A nanobody against a Vibrio parahaemolyticus tetratricopeptide repeat protein

This site mixes oily leucine, isoleucine and methionine side chains with charged and polar ones across several helices. A binder has to cover the oily parts without stranding the polar groups, which give up contact with water when buried. The target is a tetratricopeptide repeat protein from Vibrio parahaemolyticus, possibly just one domain of it.

Target sequence: RSSDLVLPTIALFINGQAVDGLGGPQPIDAIATMLQKHLPSPDEQLLKQVSELLQQGEHAQALSIIHTLPPELQERGDVKLAMADCLLETKQFDIAQELLNAIPLEYQDNYYKSLIAKLELHL

Starting nanobody: QVQLVESGGGLVQAGGSLRLSCAASGFTLKSQITYWYRQAPGKEREWVAAIYSSGGSTEYADSVKGRFTISRDNAKNTVYLQMNSLKPEDTAVYYCYVYGPRSYWGQGTQVTVSA

This is the structural model for those sequences.
Amino acid sequence: RSSDLVLPTIALFINGQAVDGLGGPQPIDAIATMLQKHLPSPDEQLLKQVSELLQQGEHAQALSIIHTLPPELQERGDVKLAMADCLLETKQFDIAQELLNAIPLEYQDNYYKSLIAKLELHL
Amino acid sequence: QVQLVESGGGLVQAGGSLRLSCAASGFTLKSQITYWYRQAPGKEREWVAAIYSSGGSTEYADSVKGRFTISRDNAKNTVYLQMNSLKPEDTAVYYCYVYGPRSYWGQGTQVTVSA
Repeated sequence: RSSDLVLPTIALFINGQAVDGLGGPQPIDAIATMLQKHLPSPDEQLLKQVSELLQQGEHAQALSIIHTLPPELQERGDVKLAMADCLLETKQFDIAQELLNAIPLEYQDNYYKSLIAKLELHL
Repeated sequence: QVQLVESGGGLVQAGGSLRLSCAASGFTLKSQITYWYRQAPGKEREWVAAIYSSGGSTEYADSVKGRFTISRDNAKNTVYLQMNSLKPEDTAVYYCYVYGPRSYWGQGTQVTVSA
């Protein structure tokens, strides 16, 4: 019998589908590297956390996380929407209005429209 | 032309104090959120403090809370960072960052705290 038989040791499944794997014994660093290829970036993880906090009404916590984002990321239209949401809830209406008035058309989705409606209740 | 100019950096002994200034021209700081960020050699830029447009409410990173105070003088269109009880780990380039529909960075000012 040949020595060609190789068994996968680790398989990564996403939504029930095998998407990656490592054959044979592997150090923990190799497993971590494989996982990172399929995980959101650290910045995307923070943005997901902001979205979850906003859905829970935890605007002060969301705002604290937005402060820690790289400034380049704070310039994205979706992050400006999240910032405007936090600013409206904390009664910073002037800057919230300025941000919302400057949102590019590609970010003027249903979330944007809900924030505009919320701003208009204050006016 | 829009411009942000930081000043007030320098060399100071541990336990000492400095006051940084961020003077704006071409727009009004009162209508914007102003941040201080810092970047130590070999490290990523980190947020230090914020002062909001309305009411002048403030927030601070845990590492500087109780030692640093951000403030705004609307007549001078200038934001300040008063830094007290300075530590060597406060050594960094400090940047003023003004946040709004269009955001602006200052050039940075060096703060060096010797042991």

All structures and outcomes here are predictions from a structural model, unverified by measurement. Numbering runs sequentially along each chain, without an antibody scheme. Every mutation is in the binder, and each step is built on and compared with the running best.

Q: Is predicted binding weaker or stronger with S31P/E59L?

A: Stronger, and both mutations carry forward. In CDR1, serine only grazes target I95 and E98, whereas proline rests against them and D94. In CDR2, leucine replaces a hydrogen bond to target H67 with nonpolar contact. A better-seated loop may help, but neither mutation can be credited alone.

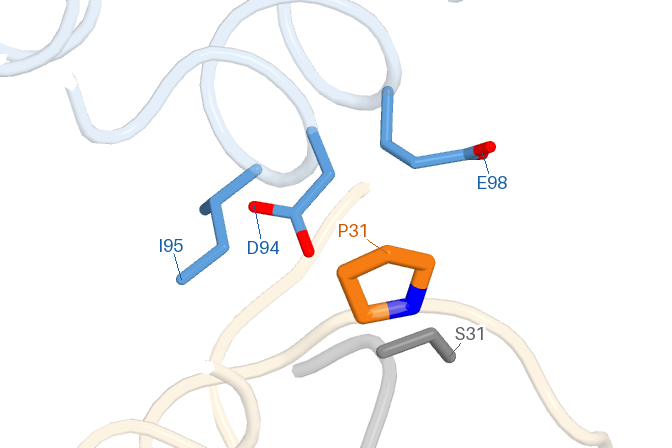
S31P beside target D94, I95 and E98, with the old side chain gray, the new one orange and target residues blue. Here and below, any dashes link polar atoms that lie close in one sampled model; only those that persist from model to model count as bonds in the text.

Q: What is the verdict on I33M/S54E?

A: Highly detrimental, by prediction. Methionine in CDR1 keeps isoleucine's contact with target I95 and reaches M83, but binder P31 loses its contacts. In CDR2, glutamate replaces a lightly touching serine and brings negative charge close to target D94. Repulsion and a shifted CDR1 are both plausible causes.

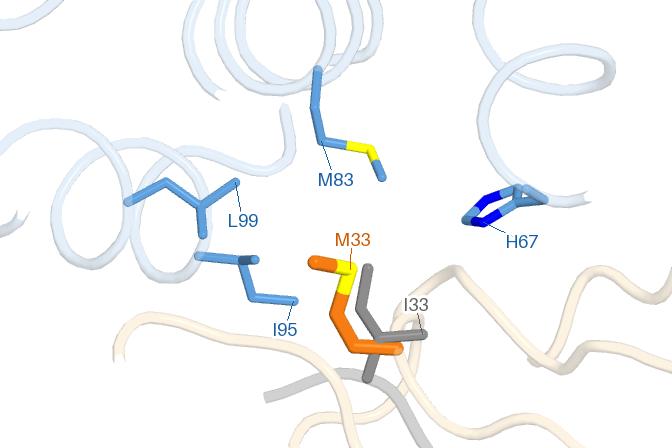
I33M with target H67, M83, I95 and L99.

Q: Does S54K/S103R make the binder stick better?

A: No, predicted binding gets far worse. The model cannot place this binder reliably, so its new contacts are unknown. Positive charges might seem suited to target D94, near binder S54, and E75, which hydrogen-bonds to S103 in CDR3. Perhaps one or both long side chains lack room.

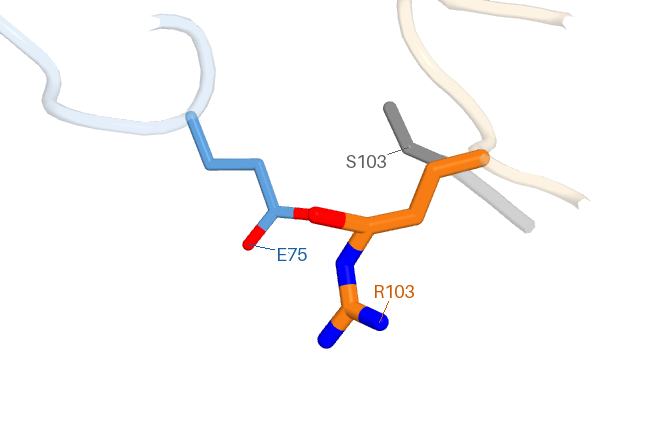
S103R with target E75.

Q: P31G would impair recognition of the target. True?

A: True, recognition is predicted to suffer greatly, and no dependable binding arrangement emerges. Glycine removes the ring lying against target D94, I95 and E98 and frees the backbone. The loss could reflect missing contact, a looser CDR1 or both.

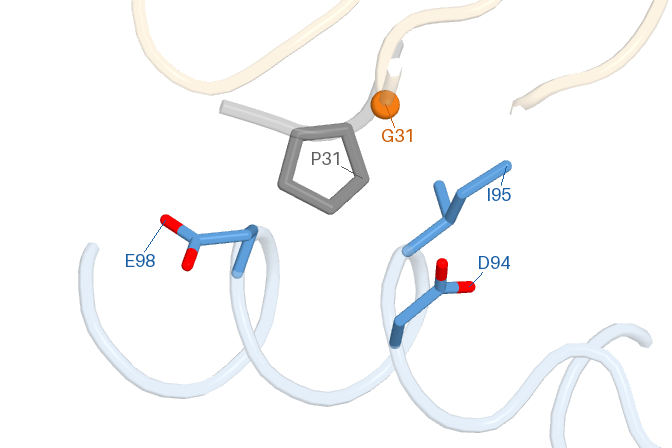
P31G laid onto the earlier design's pose, with target D94, I95 and E98.

Q: Weaker or stronger: the binder with Y52H?

A: Much weaker in the model. This CDR2 tyrosine hydrogen-bonds to target H67 and lies against H67, L87, Q92 and I95. Histidine still touches H67 and Q92, but its hydrogen bond moves to Q92 and it misses L87 and I95. The smaller, more polar ring probably leaves those oily residues poorly covered.

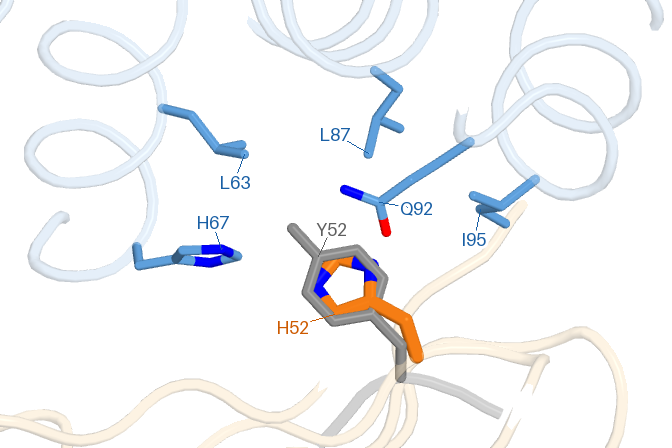
Y52H with target L63, H67, L87, Q92 and I95.

Q: And the verdict on Y52L?

A: Predicted to be very detrimental. Of tyrosine's target partners, leucine retains only Q92. New hydrogen bonds form elsewhere and binder I33 reaches target L87, but P31 loses its hold. Oiliness alone seems insufficient at position 52, where tyrosine offers a broad ring and a hydroxyl together.

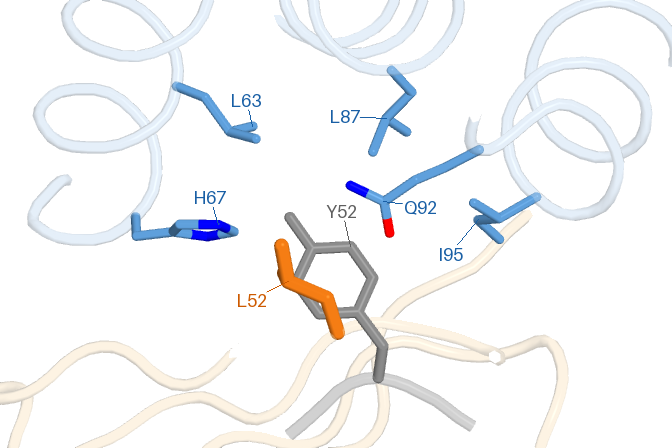
Y52L with target L63, H67, L87, Q92 and I95.

Q: Would G100K help the binder hold on?

A: No, modelled binding becomes much worse. The backbone of this CDR3 glycine hydrogen-bonds to target K80, while lysine finds no lasting partner. Binder P101 also slips from target E98, and P31 from D94 and I95. A side chain here may crowd the interface or distort the loop.

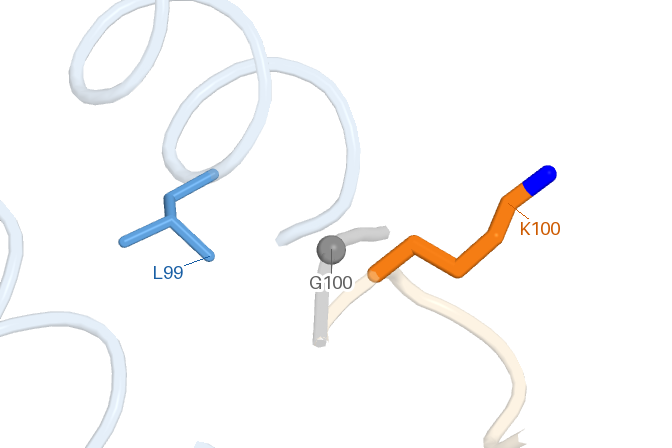
G100K with target L99.

Q: Is it true that Y52Q/Y97F would impair recognition?

A: True, and severely in the prediction, which settles on no trustworthy placement. Glutamine removes the ring at 52, while phenylalanine in CDR3 keeps a ring that could meet target P71 but lacks the hydroxyl that bonds to E75. The earlier substitutions at 52 suggest that Y52Q could be enough to explain this.

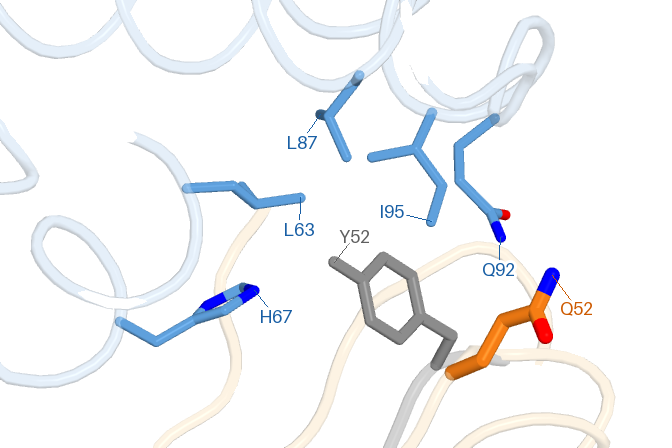
Y52Q laid onto the earlier design's pose, with target L63, H67, L87, Q92 and I95.

Q: Does Y35L leave the binder weaker or stronger?

A: Stronger by prediction, so it joins the running best. Leucine in CDR1 gives up tyrosine's hydrogen bonds to target H67 and Q74 and simply rests against H67. Binder I33 now reaches target L87, Y52 reaches L63, and framework Y37 bonds to the H67 backbone, although P31's contacts fade. The smaller side chain may let its neighbours settle closer.

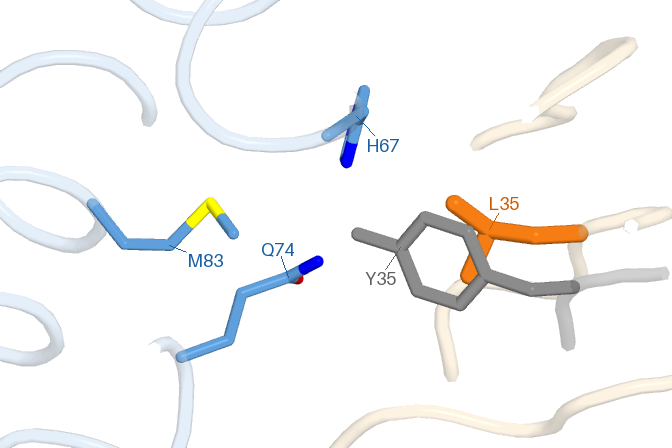
Y35L with target H67, Q74 and M83.

Q: What verdict does P31I/Y99L receive?

A: Strongly detrimental in the model. Isoleucine at 31 only brushes the target, much as proline now does. In CDR3, leucine keeps tyrosine's contact with target Q74 and M83 but loses L99 and a hydrogen bond to the Q74 backbone. Its shorter reach is a likely contributor, though the mutations are not tested separately.

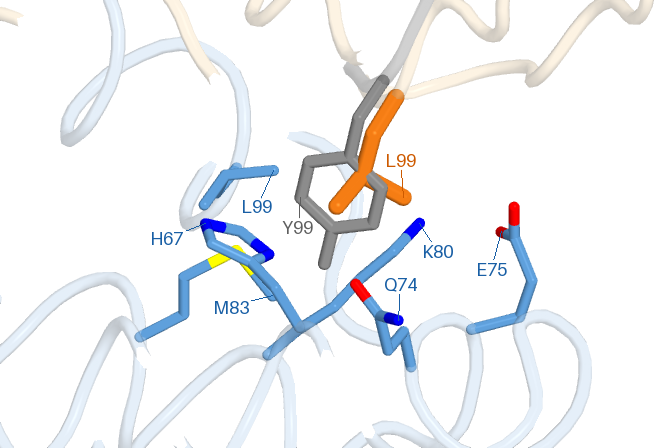
Y99L with target H67, Q74, E75, K80, M83 and L99.

Q: Does the binder stick better with L35N/G100D?

A: No, it is expected to bind far worse, and its position becomes uncertain. Asparagine makes the contact with target H67 polar, while aspartate adds charge where glycine skims K80, I95 and L99. Either group could be costly to bury.

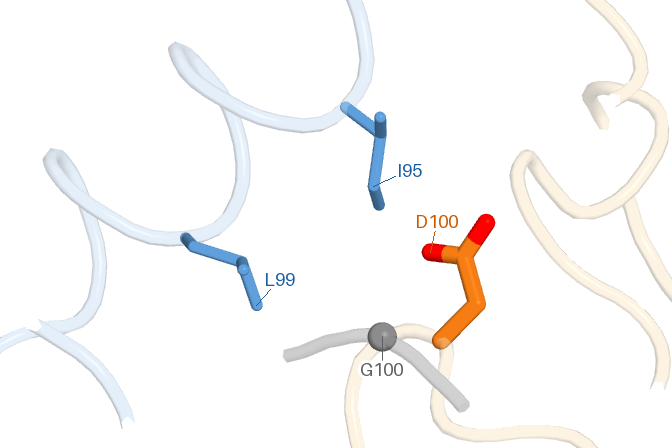
G100D laid onto the earlier design's pose, with target I95 and L99.

Q: Q32F/Y99W would harm recognition. True?

A: True, the predicted harm is large, with no reliable complex to inspect. Phenylalanine replaces a CDR1 glutamine that just grazes target I95, and tryptophan enlarges the ring fitted against Q74, M83 and L99. Crowding is a possible explanation.

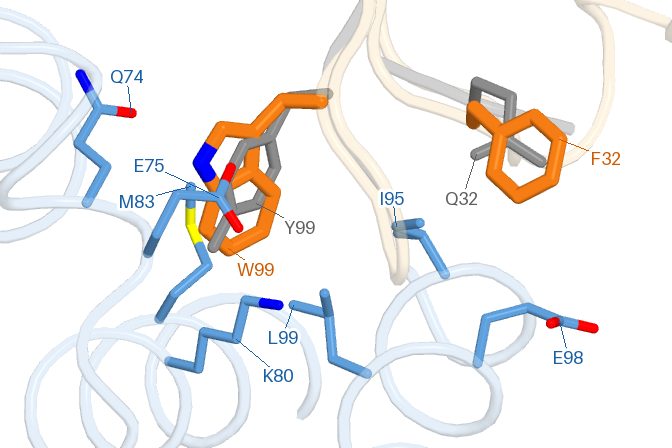
Y99W and Q32F with target Q74, E75, K80, M83, I95, E98 and L99.

Q: Weaker or stronger with Y97V/P101Q?

A: Weaker, the model predicts. Valine loses tyrosine's hydrogen bond to target E75 and makes no steady contact. Glutamine in CDR3 keeps proline's contact with target A102 and adds hydrogen bonds to K80 and E98. These apparently cannot offset losing the tyrosine, proline's stiffness or both.

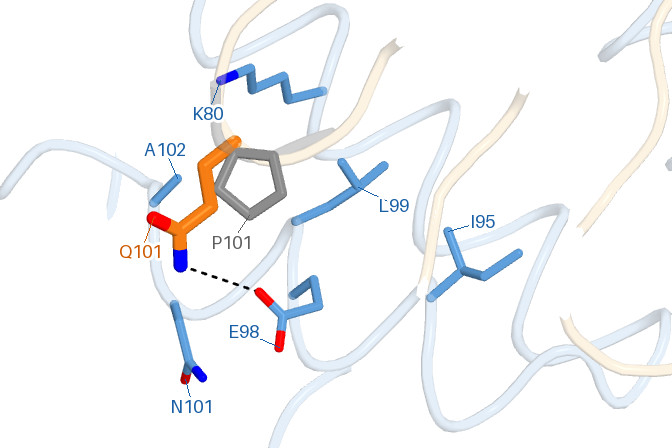
P101Q with target K80, I95, E98, L99, N101 and A102.

Q: What is the verdict on I33L/Y99L?

A: Very detrimental by prediction, leaving the binder without a credible placement. Leucine moves the branch point of the side chain touching target L87 and I95, and position 99 again loses its ring. Y99L is common to this step and an earlier large loss, which casts suspicion on it without clearing I33L.

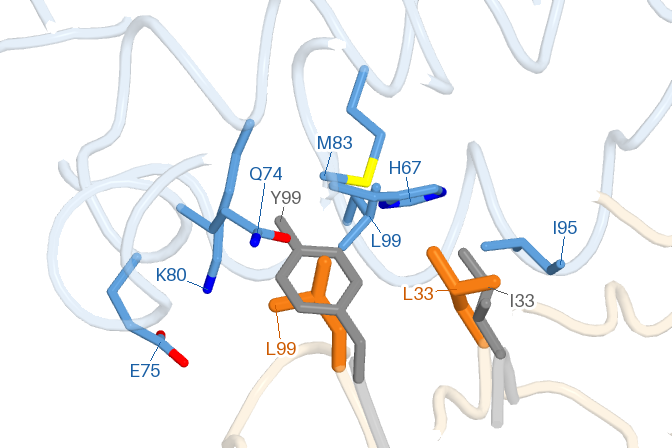
Y99L and I33L with target H67, Q74, E75, K80, M83, I95 and L99.

Q: Can Y99A/G100Q improve binding?

A: No, computed binding is far worse, and the model cannot say where the binder sits. Alanine removes most of the side chain covering target Q74, M83 and L99, while glutamine adds bulk beside K80 and I95. CDR3 may need its large and small residues where they are.

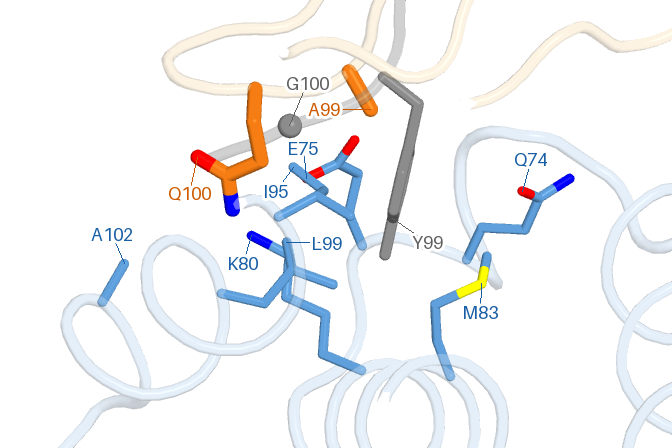
Y99A and G100Q laid onto the earlier design's pose, with target Q74, E75, K80, M83, I95, L99 and A102.

Q: T34P/L59Q would impair recognition. True?

A: Not true; predicted recognition improves, and both mutations carry forward. Leucine at 59 touches target L63, whereas glutamine lies against S64 and hydrogen-bonds to the backbone of A60 and S64. Neither threonine nor proline at 34 steadily touches the target, but binder P31 regains D94, I95 and E98. Proline may be shaping CDR1, though each mutation's share is unknown.

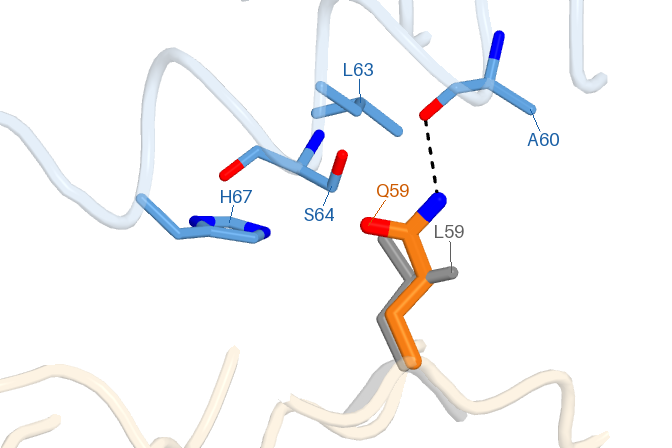
L59Q with target A60, L63, S64 and H67.

Q: Is the binder weaker or stronger with P31R/Y99N?

A: Much weaker in the prediction. Arginine forms a salt bridge with target E98 but gives up proline's contact with D94 and I95. Asparagine bonds to target Q74 and K80 and still touches M83, yet misses L99. Binder Q32 and P101 also lose hydrogen bonds. The new polar links seem a poor exchange for the earlier fit.

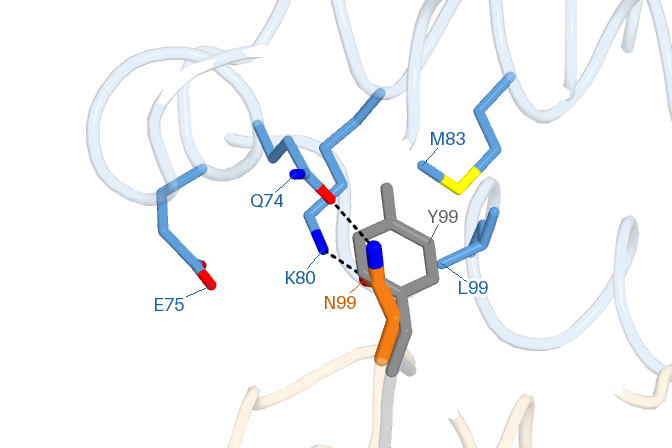
Y99N with target Q74, E75, K80, M83 and L99.

The best design overall differs from the start by S31P/T34P/Y35L/E59Q. It is predicted to bind far better, and the model is confident in its interface.

Final nanobody: QVQLVESGGGLVQAGGSLRLSCAASGFTLKPQIPLWYRQAPGKEREWVAAIYSSGGSTQYADSVKGRFTISRDNAKNTVYLQMNSLKPEDTAVYYCYVYGPRSYWGQGTQVTVSA

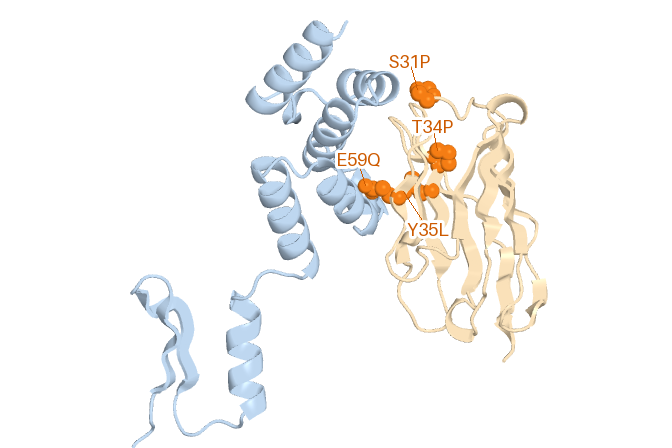
The whole final complex, with the target pale blue, the binder pale orange and side chains that differ from the start as orange spheres.

The predictions favor tyrosine at binder position 52, bonding to target H67 and covering L63, L87 and Q92. They also favor tyrosine at 99, over Q74, M83 and L99, although its replacements all come with another mutation. Compact nonpolar residues fill in: proline at 31 against D94, I95 and E98, isoleucine at 33 against L87 and I95, and leucine at 35 against H67. Glycine suits 100, and proline at 34 accompanies a gain.

Polar support comes from binder Q59 at the A60 and S64 backbone, Q32 at E98, Y37 at H67 and Q74, the P101 backbone at K80, and Y97 and S103 at E75. Framework W47 and W105 cover target H67 and P71, respectively. The predictions argue against shrinking Y52, resizing Y99, putting glycine at 31, or placing long or charged side chains at 54 and 100. Extra hydrogen bonds or a salt bridge appear to be worth little here when they cost close fit.